The target is a cyclic nucleotide-binding domain-containing protein from Pseudomonadota, possibly just one domain of it. Its site combines helices, loops and a little strand, and is rich in charged side chains. The binder is a nanobody, numbered sequentially along its chain. All structures and outcomes here are computed predictions, not assay results.

Target sequence: MMMDDLILQTLRNSTLTEELRDAEIEELANIITVHEYKAGEYLLQPGNSMLRNTLMILATGEVEATATLDGEKATLHLLQPGDLAGIITFVGGSAAQISATVVAKTNSKMLLLDRSRLESFLSTNPAIVYYVMRGIVRHVHGIVRRMNMQSVEMSNYIYQQGGRY

Starting nanobody: QVQLVESGGGLVQAGGSLRLSCAASGFTVGDDRMAWYRQAPGKEREWVAAIAAFTDNTKYADSVKGRFTISRDNAKNTVYLQMNSLKPEDTAVYYCYVDVYGRYWGQGTQVTVSA

Backbone model:
């Protein structure tokens, strides 16, 4: 009962479901589970394939994606409620591997969407599958836009420094 | 430069109405999802309503559904929150939000609903 309210509110506040109607969001909610993570717990790690077919959506708390560069950790992305994790392995097929570490910074609740359960809608309500996949693309587009702006800012900074040499 | 400026907050009696405005600059309203959040004293900021990019699709938190309406006016580059049947528990600072090459918040506008 209370978990159903959390699932629905989280889905409504996500680009994942932006093009779904309320009734379709309710159908999607029926195949989603909630998992709790304590602060410091790993959600995803390179070399661990337990959740490789699962899309994760942050419901409450703070979650950080990091990568190791030359033995040092760097923050790639700080998730907000409604943000997605596990996209690459969820959409990338059997060869895709978890490439970043995702860790709970505080006690956090995640919605978990299994790929095969989503695909079961292909026979009953294929519009759900189509618009969820469009929602993933729209979310990734936001990520790419942020990365492009960061790259432009870094390039401008470097050229100003380099132009003085 | 992306800026969001909220207005229209104030003091209102329970059962009353207010209309909040969020004037946007630095991007085109309608090209990106926009949302309203609120934060009551001593509570965490919570999502209230959102309007999708390119369409009129809207979503609401259960606590406000049926009472609040989010809309936009692309000609004025402005997003609105019409709040009807206000309750004391709607008392909060209301924030406009967009993610356009980064996450941007307005300064907030206070809404106070007296019993």
């Amino acid at each position: 009962m209370m978990m159903d309210d959390l699932i629905l509110q989280t889905l409504r506040n996500s680009t994942l479901t932006e093009e779904l109607r309320d009734a379709e969001i309710e159908e999607l909610a029926n195949i989603i589970t909630v998992h709790e993570y304590k602060a410091g717990e790993y959600l995803l790690q390179p070399g661990n394939s337990m959740l490789r077919n699962t899309l994760m959506i942050l419901a409450t708390g703070e979650v950080e994606a990091t990568a190791t560069l030359d033995g040092e950790k760097a923050t790639l992305h700080l998730l907000q409620p409604g943000d997605l994790a596990g996209i690459i392995t969820f959409v990338g097929g059997s060869a895709a591997q978890i490439s970043a570490t995702v860790v709970a910074k505080t006690n956090s609740k995640m919605l978990l969407l299994d790929r095969s359960r989503l695909e079961s809608f292909l026979s009953t309500n294929p519009a759900i599958v189509y618009y969820v996949m469009r929602g993933i693309v729209r979310h990734v587009h936001g990520i790419v836009r942020r990365m492009n702006m960061q790259s432009v800012e870094m390039s401008n900074y470097i050229y100003q420094q380099g132009g003085r040499y | 430069q992306v800026q969001l400026v909220e207005s229209g907050g104030g003091l209102v009696q329970a059962g009353g109405s207010l209309r909040l405005s969020c004037a946007a600059s630095g991007f085109t309203v309608g090209d990106d999802r926009m949302a309203w959040y609120r934060q009551a004293p001593g509570k965490e900021r919570e999502w209230v309503a959102a309007i999708a990019a390119f369409t009129d699709n809207t979503k609401y938190a259960d606590s406000v559904k049926g009472r609040f309406t989010i809309s936009r006016d692309n000609a004025k580059n402005t997003v609105y929150l019409q709040m009807n049947s206000l309750k004391p528990e709607d008392t909060a600072v209301y924030y406009c939000y967009v993610d356009v090459y980064g996450r941007y918040w307005g300064q907030g506008t206070q809404v106070t609903v007296s019993a």

On the target, one part of the site runs from Arg12 through Asn13 and Glu18 to Ile25. Another includes the helix carrying Arg145, Arg146 and Met149, with Gln80 and Asp83 nearby. Each candidate is built on the running best, initially the starting nanobody, and compared with it.

## Candidate 1: positions 32 and 101

Consider D32Y with Y101Q. Does the pair raise, lower or preserve predicted binding?

Result: It lowers it, and the start remains the running best. In CDR1, Asp32 forms a salt bridge with the target's Arg145, which neutral tyrosine can only lean against. In CDR3, Gln101 touches the target's Arg145 and Met149 as Tyr101 does, but without a ring. Either change could be responsible.

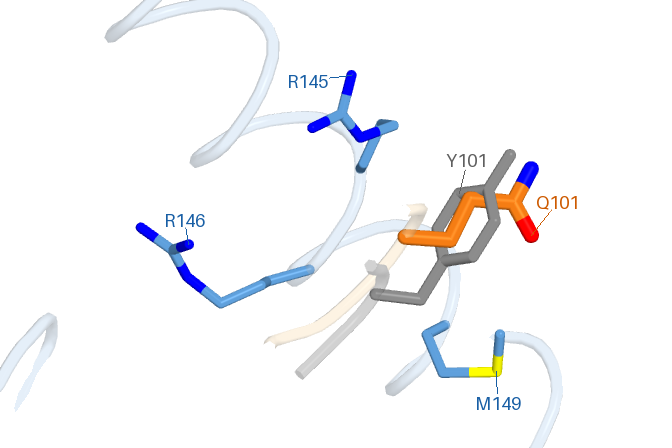
Y101Q near Arg145, Arg146 and Met149, with the old side chain gray, the new one orange and target residues blue. Only one of the repeated predictions is pictured each time, with dashes for its possible hydrogen bonds; the text counts only contacts that most of the models share.

## Candidate 2: positions 32 and 100

Does the D32E, V100A variant lose predicted affinity?

Result: No, it gains affinity and becomes the running best. Glu32 keeps the salt bridge to the target's Arg145, perhaps reaching it more comfortably with its longer side chain. In CDR3, Val100 only grazes that arginine, and alanine makes no lasting contact. The contacts don't reveal which substitution helps.

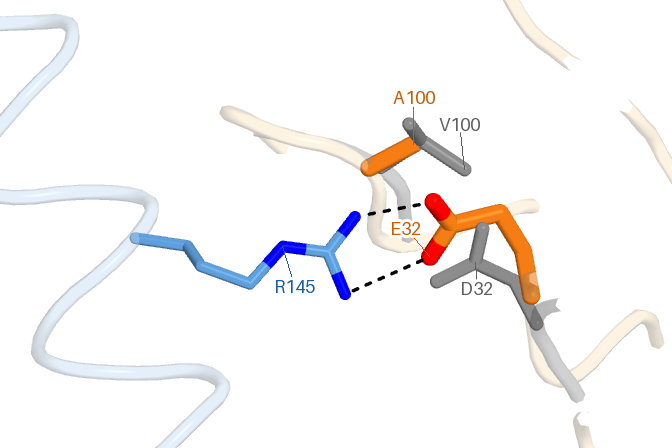
D32E and V100A beside the target's Arg145.

## Candidate 3: positions 59 and 101

What would you expect K59L with Y101V to do to binding?

Result: Probably weaken it greatly, so the pair is dropped. In CDR2, Lys59 hydrogen-bonds to the backbone of the target's Leu20 and rests against Ile25. Leucine's side chain cannot make that bond, and valine offers the target's Arg145 and Met149 less surface than Tyr101. The variant has no reliable predicted placement, so its contacts are unknown.

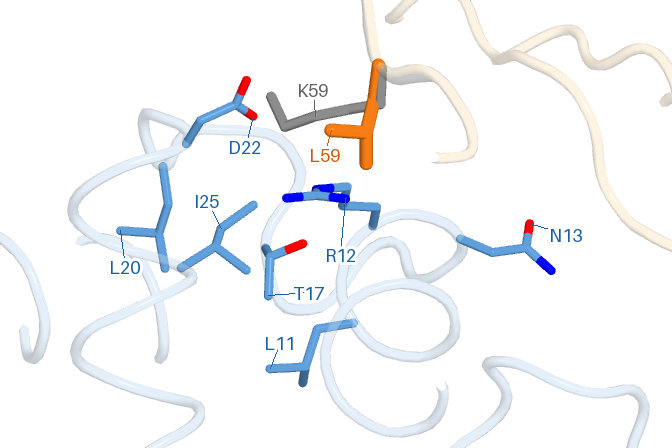
K59L laid onto the earlier design's pose, near the target's Thr17, Leu20 and Ile25.

## Candidate 4: positions 33 and 99

Consider R33L with D99E. Is modelled binding raised, lowered or preserved?

Result: It is lowered sharply, with no trustworthy complex, and the running best stays. Arg33 in CDR1 hydrogen-bonds to the target's Asn13 and forms a salt bridge with Glu18, and leucine can do neither. In CDR3, Glu99 retains the charge that pairs Asp99 with the target's Arg146, making the lost arginine the likelier cause.

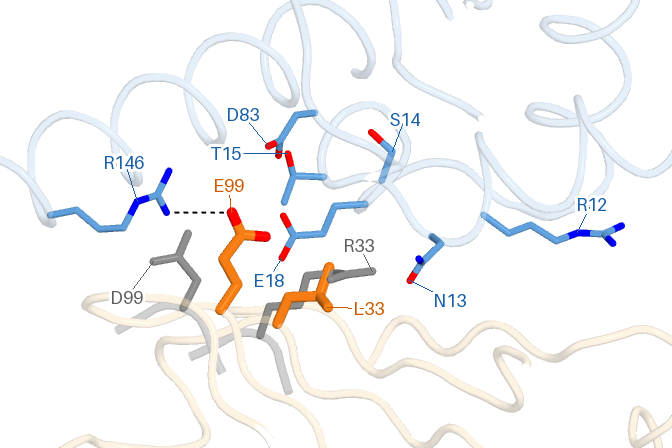
R33L and D99E with the target's Asn13, Glu18, Asp83 and Arg146.

## Candidate 5: positions 52 and 101

Does the A52R, Y101K variant lose predicted affinity?

Result: Yes, a great deal, and it is set aside without a dependable pose. Ala52 in CDR2 sits against the target's Glu18, where arginine offers a complementary charge but may not fit. Lysine replaces Tyr101's ring with a positive charge, which the target's Arg145 and Arg146 could repel.

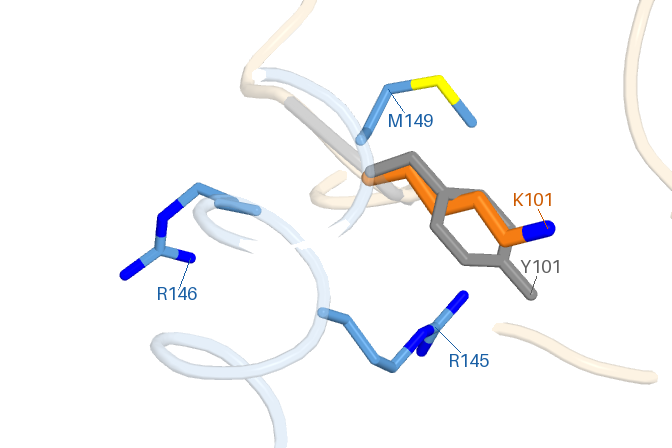
Y101K near the target's Arg145, Arg146 and Met149.

## Candidate 6: positions 32 and 59

What should E32N with K59N do to binding, if anything?

Result: Probably weaken it severely, so neither is kept. The binding arrangement becomes uncertain. Asn32 lacks the charge that pairs Glu32 with the target's Arg145. Asn59 can donate hydrogen bonds, but may be too short to reach the target's Leu20 backbone and Ile25 as lysine does.

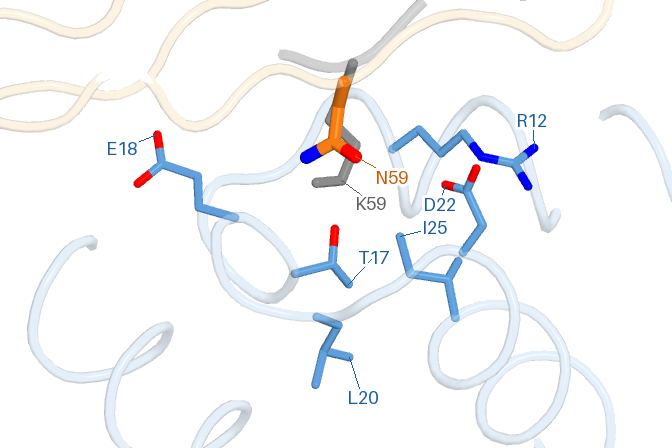
K59N near the target's Arg12, Leu20 and Ile25.

## Candidate 7: positions 54 and 55

Consider F54G with T55I. Does this raise, lower or preserve predicted binding?

Result: It raises it, and both join the running best. Neither original CDR2 residue holds a steady target contact, nor does Gly54, while Ile55 just brushes the target's Glu19. Elsewhere, the binder's Arg33 settles against Glu18, and its Asp99 gains a backbone hydrogen bond with Arg145. Glycine's flexibility may let the loop seat better, though the pair is never separated.

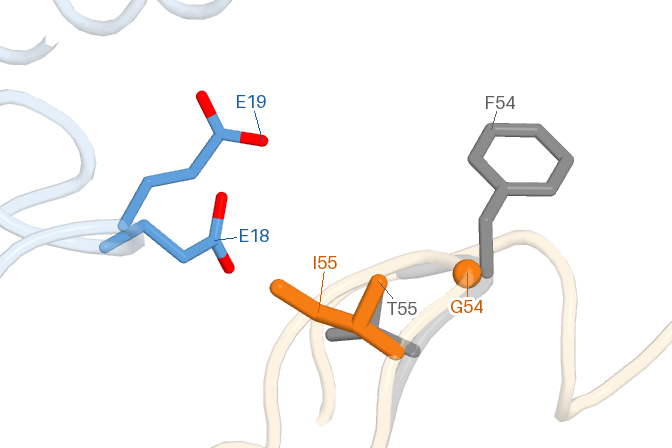
T55I and F54G beside the target's Glu18 and Glu19.

## Candidate 8: positions 52 and 101

Does the A52G, Y101H variant lose modelled affinity?

Result: Yes, heavily, and it is discarded. Without alanine's methyl group, Gly52 hardly meets the target's Glu18. His101 still touches the target's Arg145 and Met149, with a smaller, more polar ring. The binder's Arg33 loses its Asn13 hydrogen bond and its packing against Glu18, and Asp99 loses its backbone bond with Arg145, suggesting a wider loosening.

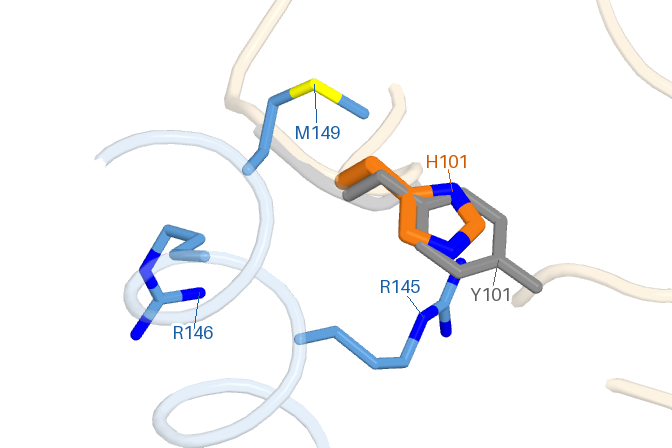
Y101H with the target's Arg145, Arg146 and Met149.

## Candidate 9: positions 53 and 101

What would you expect from A53S with Y101F?

Result: Probably little change in binding, so the running best stays. Ala53 in CDR2 makes backbone hydrogen bonds with the target's Glu18 and Arg138, and serine keeps only the latter. Asp99's backbone bond with the target's Arg145 also goes. Phe101 lies against Arg145 and Met149 as tyrosine does, suggesting that the hydroxyl is dispensable.

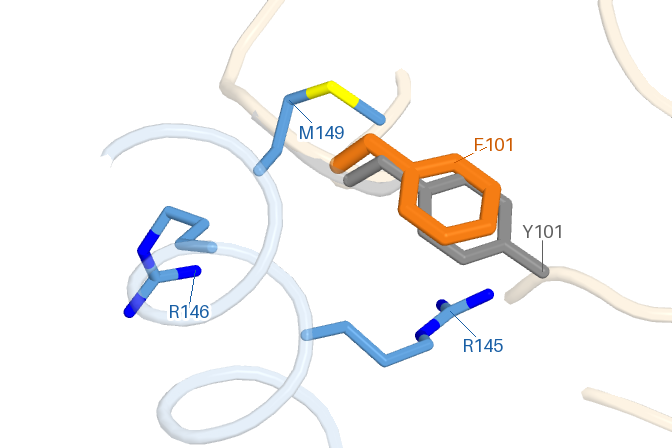
Y101F beside the target's Arg145, Arg146 and Met149.

## Candidate 10: positions 53 and 101

Consider A53V with Y101V. Is predicted binding raised, lowered or preserved?

Result: It is lowered greatly, and the pair is dropped. Val53 loses alanine's backbone bonds and only skims the target's Glu18, perhaps because its branched side chain holds the loop away. Val101 reaches the target's Met149 but no longer Arg145, which also loses its backbone bond with the binder's Asp99.

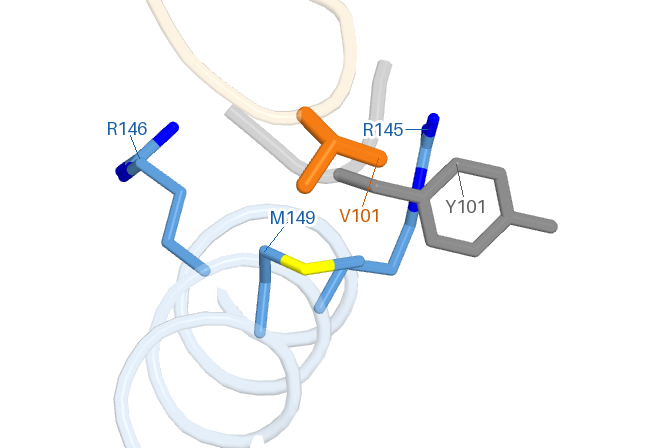
Y101V near the target's Arg145, Arg146 and Met149.

## Candidate 11: positions 33 and 99

Does the R33L, D99N variant lose predicted affinity?

Result: Yes, by a wide margin, leaving the running best in place. No convincing complex emerges. Leucine again removes the groups Arg33 uses to hold the target's Asn13 and Glu18, while asparagine removes the charge Asp99 offers Arg146. The substitution shared with candidate 4 casts suspicion on R33L.

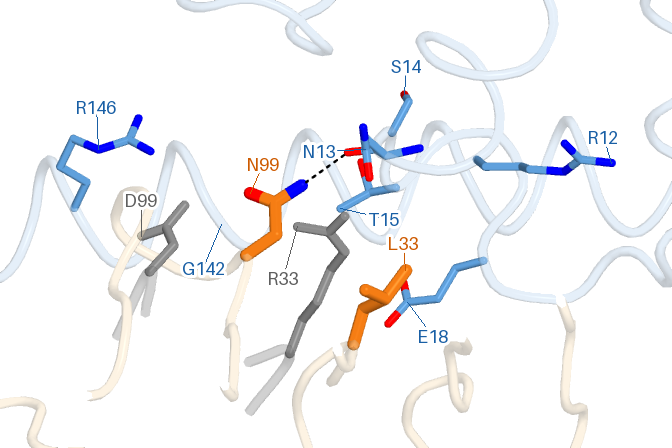
R33L and D99N with the target's Asn13, Glu18 and Arg146.

## Candidate 12: positions 52 and 59

What should A52L with K59Q do to binding?

Result: Probably weaken it greatly, so neither carries forward. Gln59 gives up lysine's hold on the target's Leu20 backbone and Ile25, and only grazes Arg12 and Thr17. Leu52 still meets the target's Glu18, but the binder's Arg33 stops packing there and its Asn57 loses a hydrogen bond to that residue's backbone. The larger leucine may crowd its neighbors.

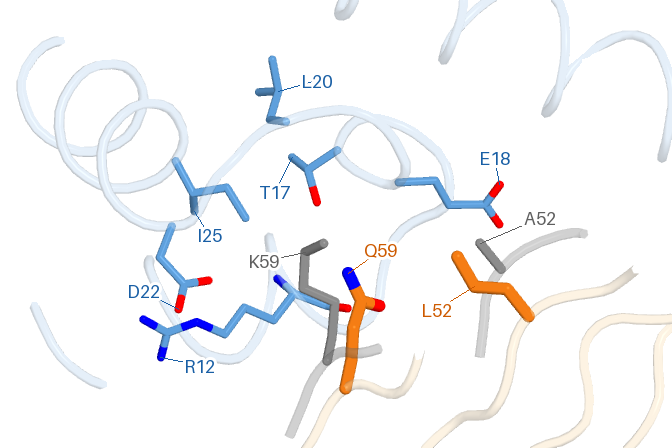
K59Q and A52L near the target's Arg12, Thr17, Glu18 and Leu20.

## Candidate 13: positions 97 and 99

Consider Y97D with D99V. Does this CDR3 pair raise, lower or preserve modelled binding?

Result: It roughly preserves it, and is not adopted. Asp97 loses tyrosine's light touch on the target's Gln80. Val99 rests there instead, giving up aspartate's bonds to Arg145 and Arg146. The binder's Tyr101 leaves Arg145 and Met149, and Arg33 shifts its packing from Glu18 to Asn13. CDR1 may compensate, as Asp31 gains a backbone bond with Arg145 and Glu32 a salt bridge with Arg146.

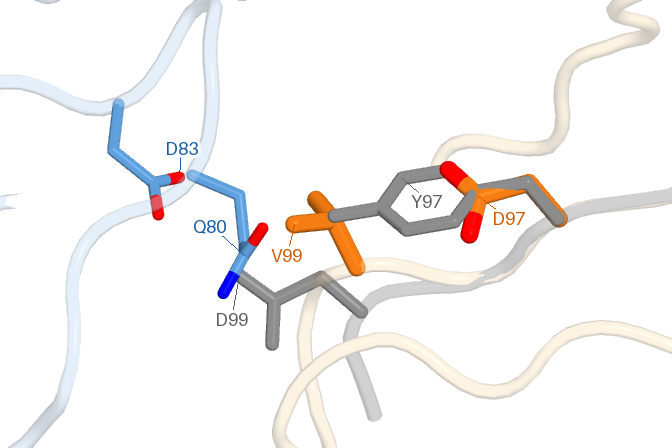
D99V and Y97D near the target's Gln80 and Asp83, with the old binder laid onto the new pose.

## Candidate 14: positions 33 and 101

Does the R33L, Y101E variant lose predicted affinity?

Result: Yes, drastically, and it is set aside with its placement unresolved. Glu101 might attract the target's Arg145, but gives up the ring lying against it and Met149. Leu33 again lacks arginine's polar grip on the target's Asn13 and Glu18. R33L has now fared badly with three different partners, which points strongly to the arginine.

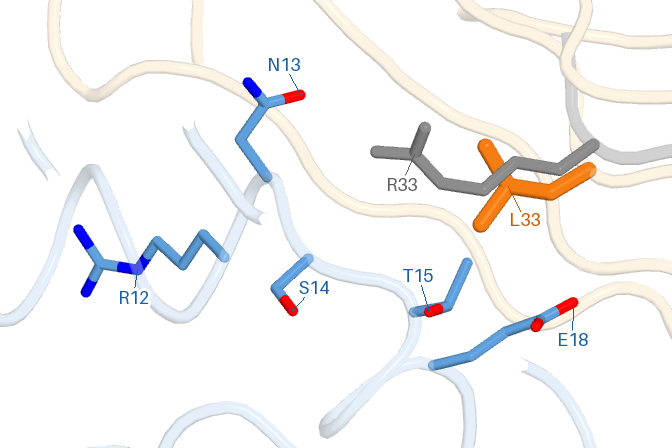
R33L near the target's Arg12, Asn13 and Glu18.

## Candidate 15: positions 52 and 101

What would you expect A52T with Y101I to do?

Result: Probably weaken binding, so the running best holds. Thr52 keeps alanine's contact with the target's Glu18. Ile101, like valine, touches Met149 but misses Arg145, suggesting that a branched chain is a poor stand-in for a flat ring. The binder's Asp99 loses its backbone bond with Arg145 and approaches the target's like-charged Asp83.

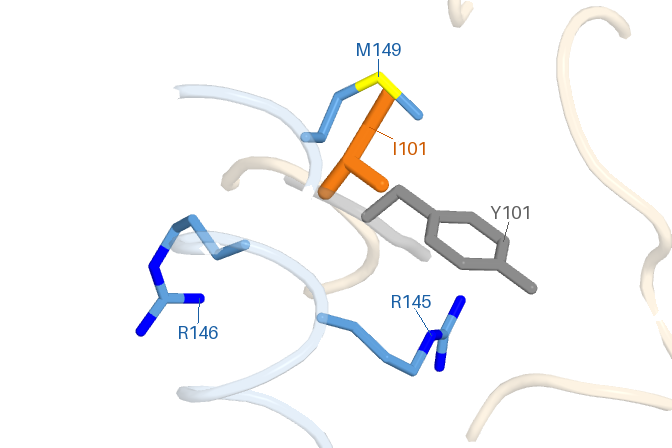
Y101I with the target's Arg145, Arg146 and Met149.

## Candidate 16: positions 32 and 53

Consider E32D with A53L. Is predicted binding raised, lowered or preserved?

Result: It is lowered, and both are dropped. Asp32 retains the salt bridge with the target's Arg145. Leu53 trades alanine's backbone bonds with the target's Glu18 and Arg138 for glancing contact, and the binder's Arg33 stops packing against Glu18. Bulk at 53 is a plausible cause, though the shorter acid may contribute.

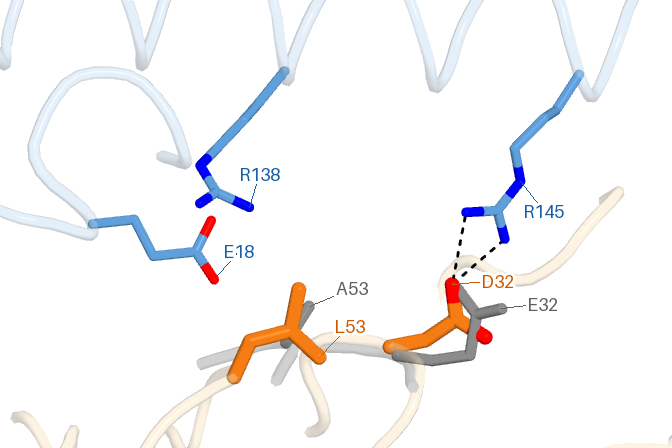
A53L and E32D with the target's Glu18, Arg138 and Arg145.

## Candidate 17: positions 97 and 103

Does the Y97Q, R103D variant lose modelled affinity?

Result: Yes, and it is not kept. Gln97 loses tyrosine's slight contact with the target's Gln80. In CDR3, Asp103 still touches Gln80 and removes a positive charge near the target's Arg146, but forfeits arginine's salt bridge with Asp83. The binder's Asp99 also nears Asp83 and loses its Arg145 backbone bond, while Arg33 stops packing against Glu18. These losses apparently outweigh Ile55's new contact with the target's Arg138.

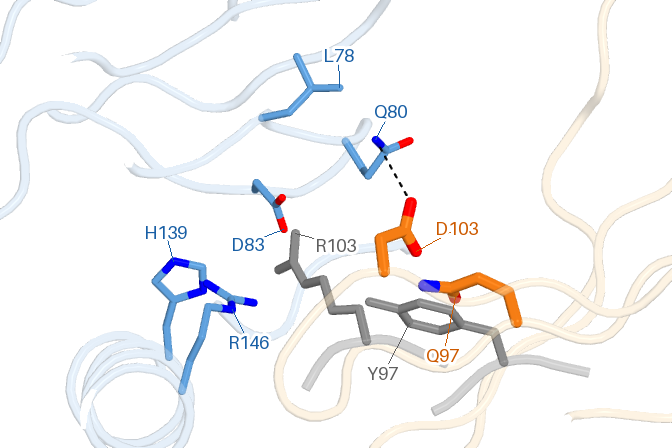
R103D and Y97Q near the target's Gln80, Asp83 and Arg146.

## Candidate 18: positions 99 and 102

What should D99N with G102Q do to binding, if anything?

Result: Probably strengthen it, and this becomes the running best. Asn99 rests against the target's Arg146, without aspartate's salt bridge or its backbone bond with Arg145. In CDR3, Gly102 grazes Arg146, while glutamine has no steady contact.

The gain may be indirect. The binder's Tyr101 trades contact with Arg145 for a backbone hydrogen bond with Gln150, Ile55 settles against Arg138, and Arg103 is no longer close to the like-charged Arg146, although Arg33 packs less against Glu18. D99N's presence here further implicates R33L in candidate 11.

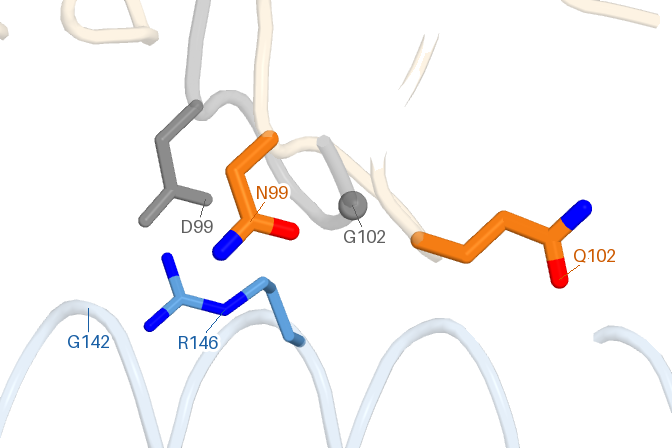
D99N and G102Q near the target's Gly142 and Arg146.

## What the target wants

The overall best is candidate 18, carrying D32E, F54G, T55I, D99N, V100A and G102Q. It is predicted to bind far better than the start, with a confidently modelled interface.

Final nanobody: QVQLVESGGGLVQAGGSLRLSCAASGFTVGDERMAWYRQAPGKEREWVAAIAAGIDNTKYADSVKGRFTISRDNAKNTVYLQMNSLKPEDTAVYYCYVNAYQRYWGQGTQVTVSA

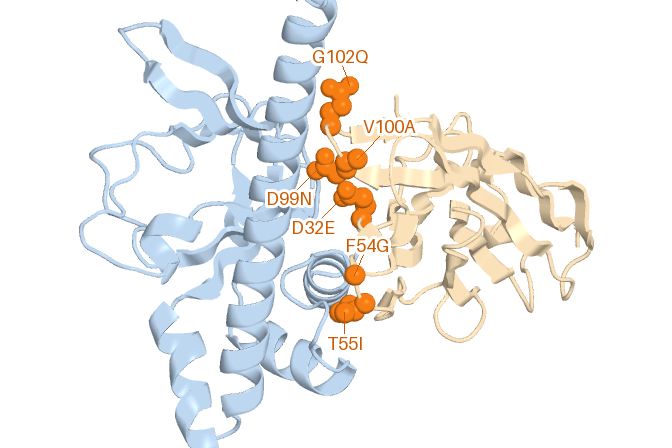
The whole final complex, with the target pale blue, the binder pale orange and side chains that differ from the start as orange spheres.

Because substitutions come in pairs, preferences at single positions are inferences. Around the target's Asn13 to Ile25, the predictions favor long, positive binder side chains: Arg33 for Asn13 and Glu18, and Lys59 for the Leu20 backbone and Ile25. The framework supports them, with Tyr37 and Trp47 at the target's Asn13, and Asp62 and Lys65 pairing with Arg12 and Asp22, though these four are never varied.

In CDR2, they favor alanine at 52, a small residue at 53, and Gly54 together with Ile55, which lies against the target's Glu19 and Arg138. Along the arginine-bearing helix, they favor an acid at binder position 32 for Arg145, and tyrosine or phenylalanine at 101 for Met149. Position 99 need not be charged, and Asn99 with Gln102 does best. The binder's Arg103 suits the target's Asp83.

The predictions argue against replacing the binder's Arg33 or Lys59 with shorter, neutral residues, reversing the charge at 103, adding bulk at 52 or 53, using glycine at 52, or swapping the ring at 101 for a smaller or charged side chain.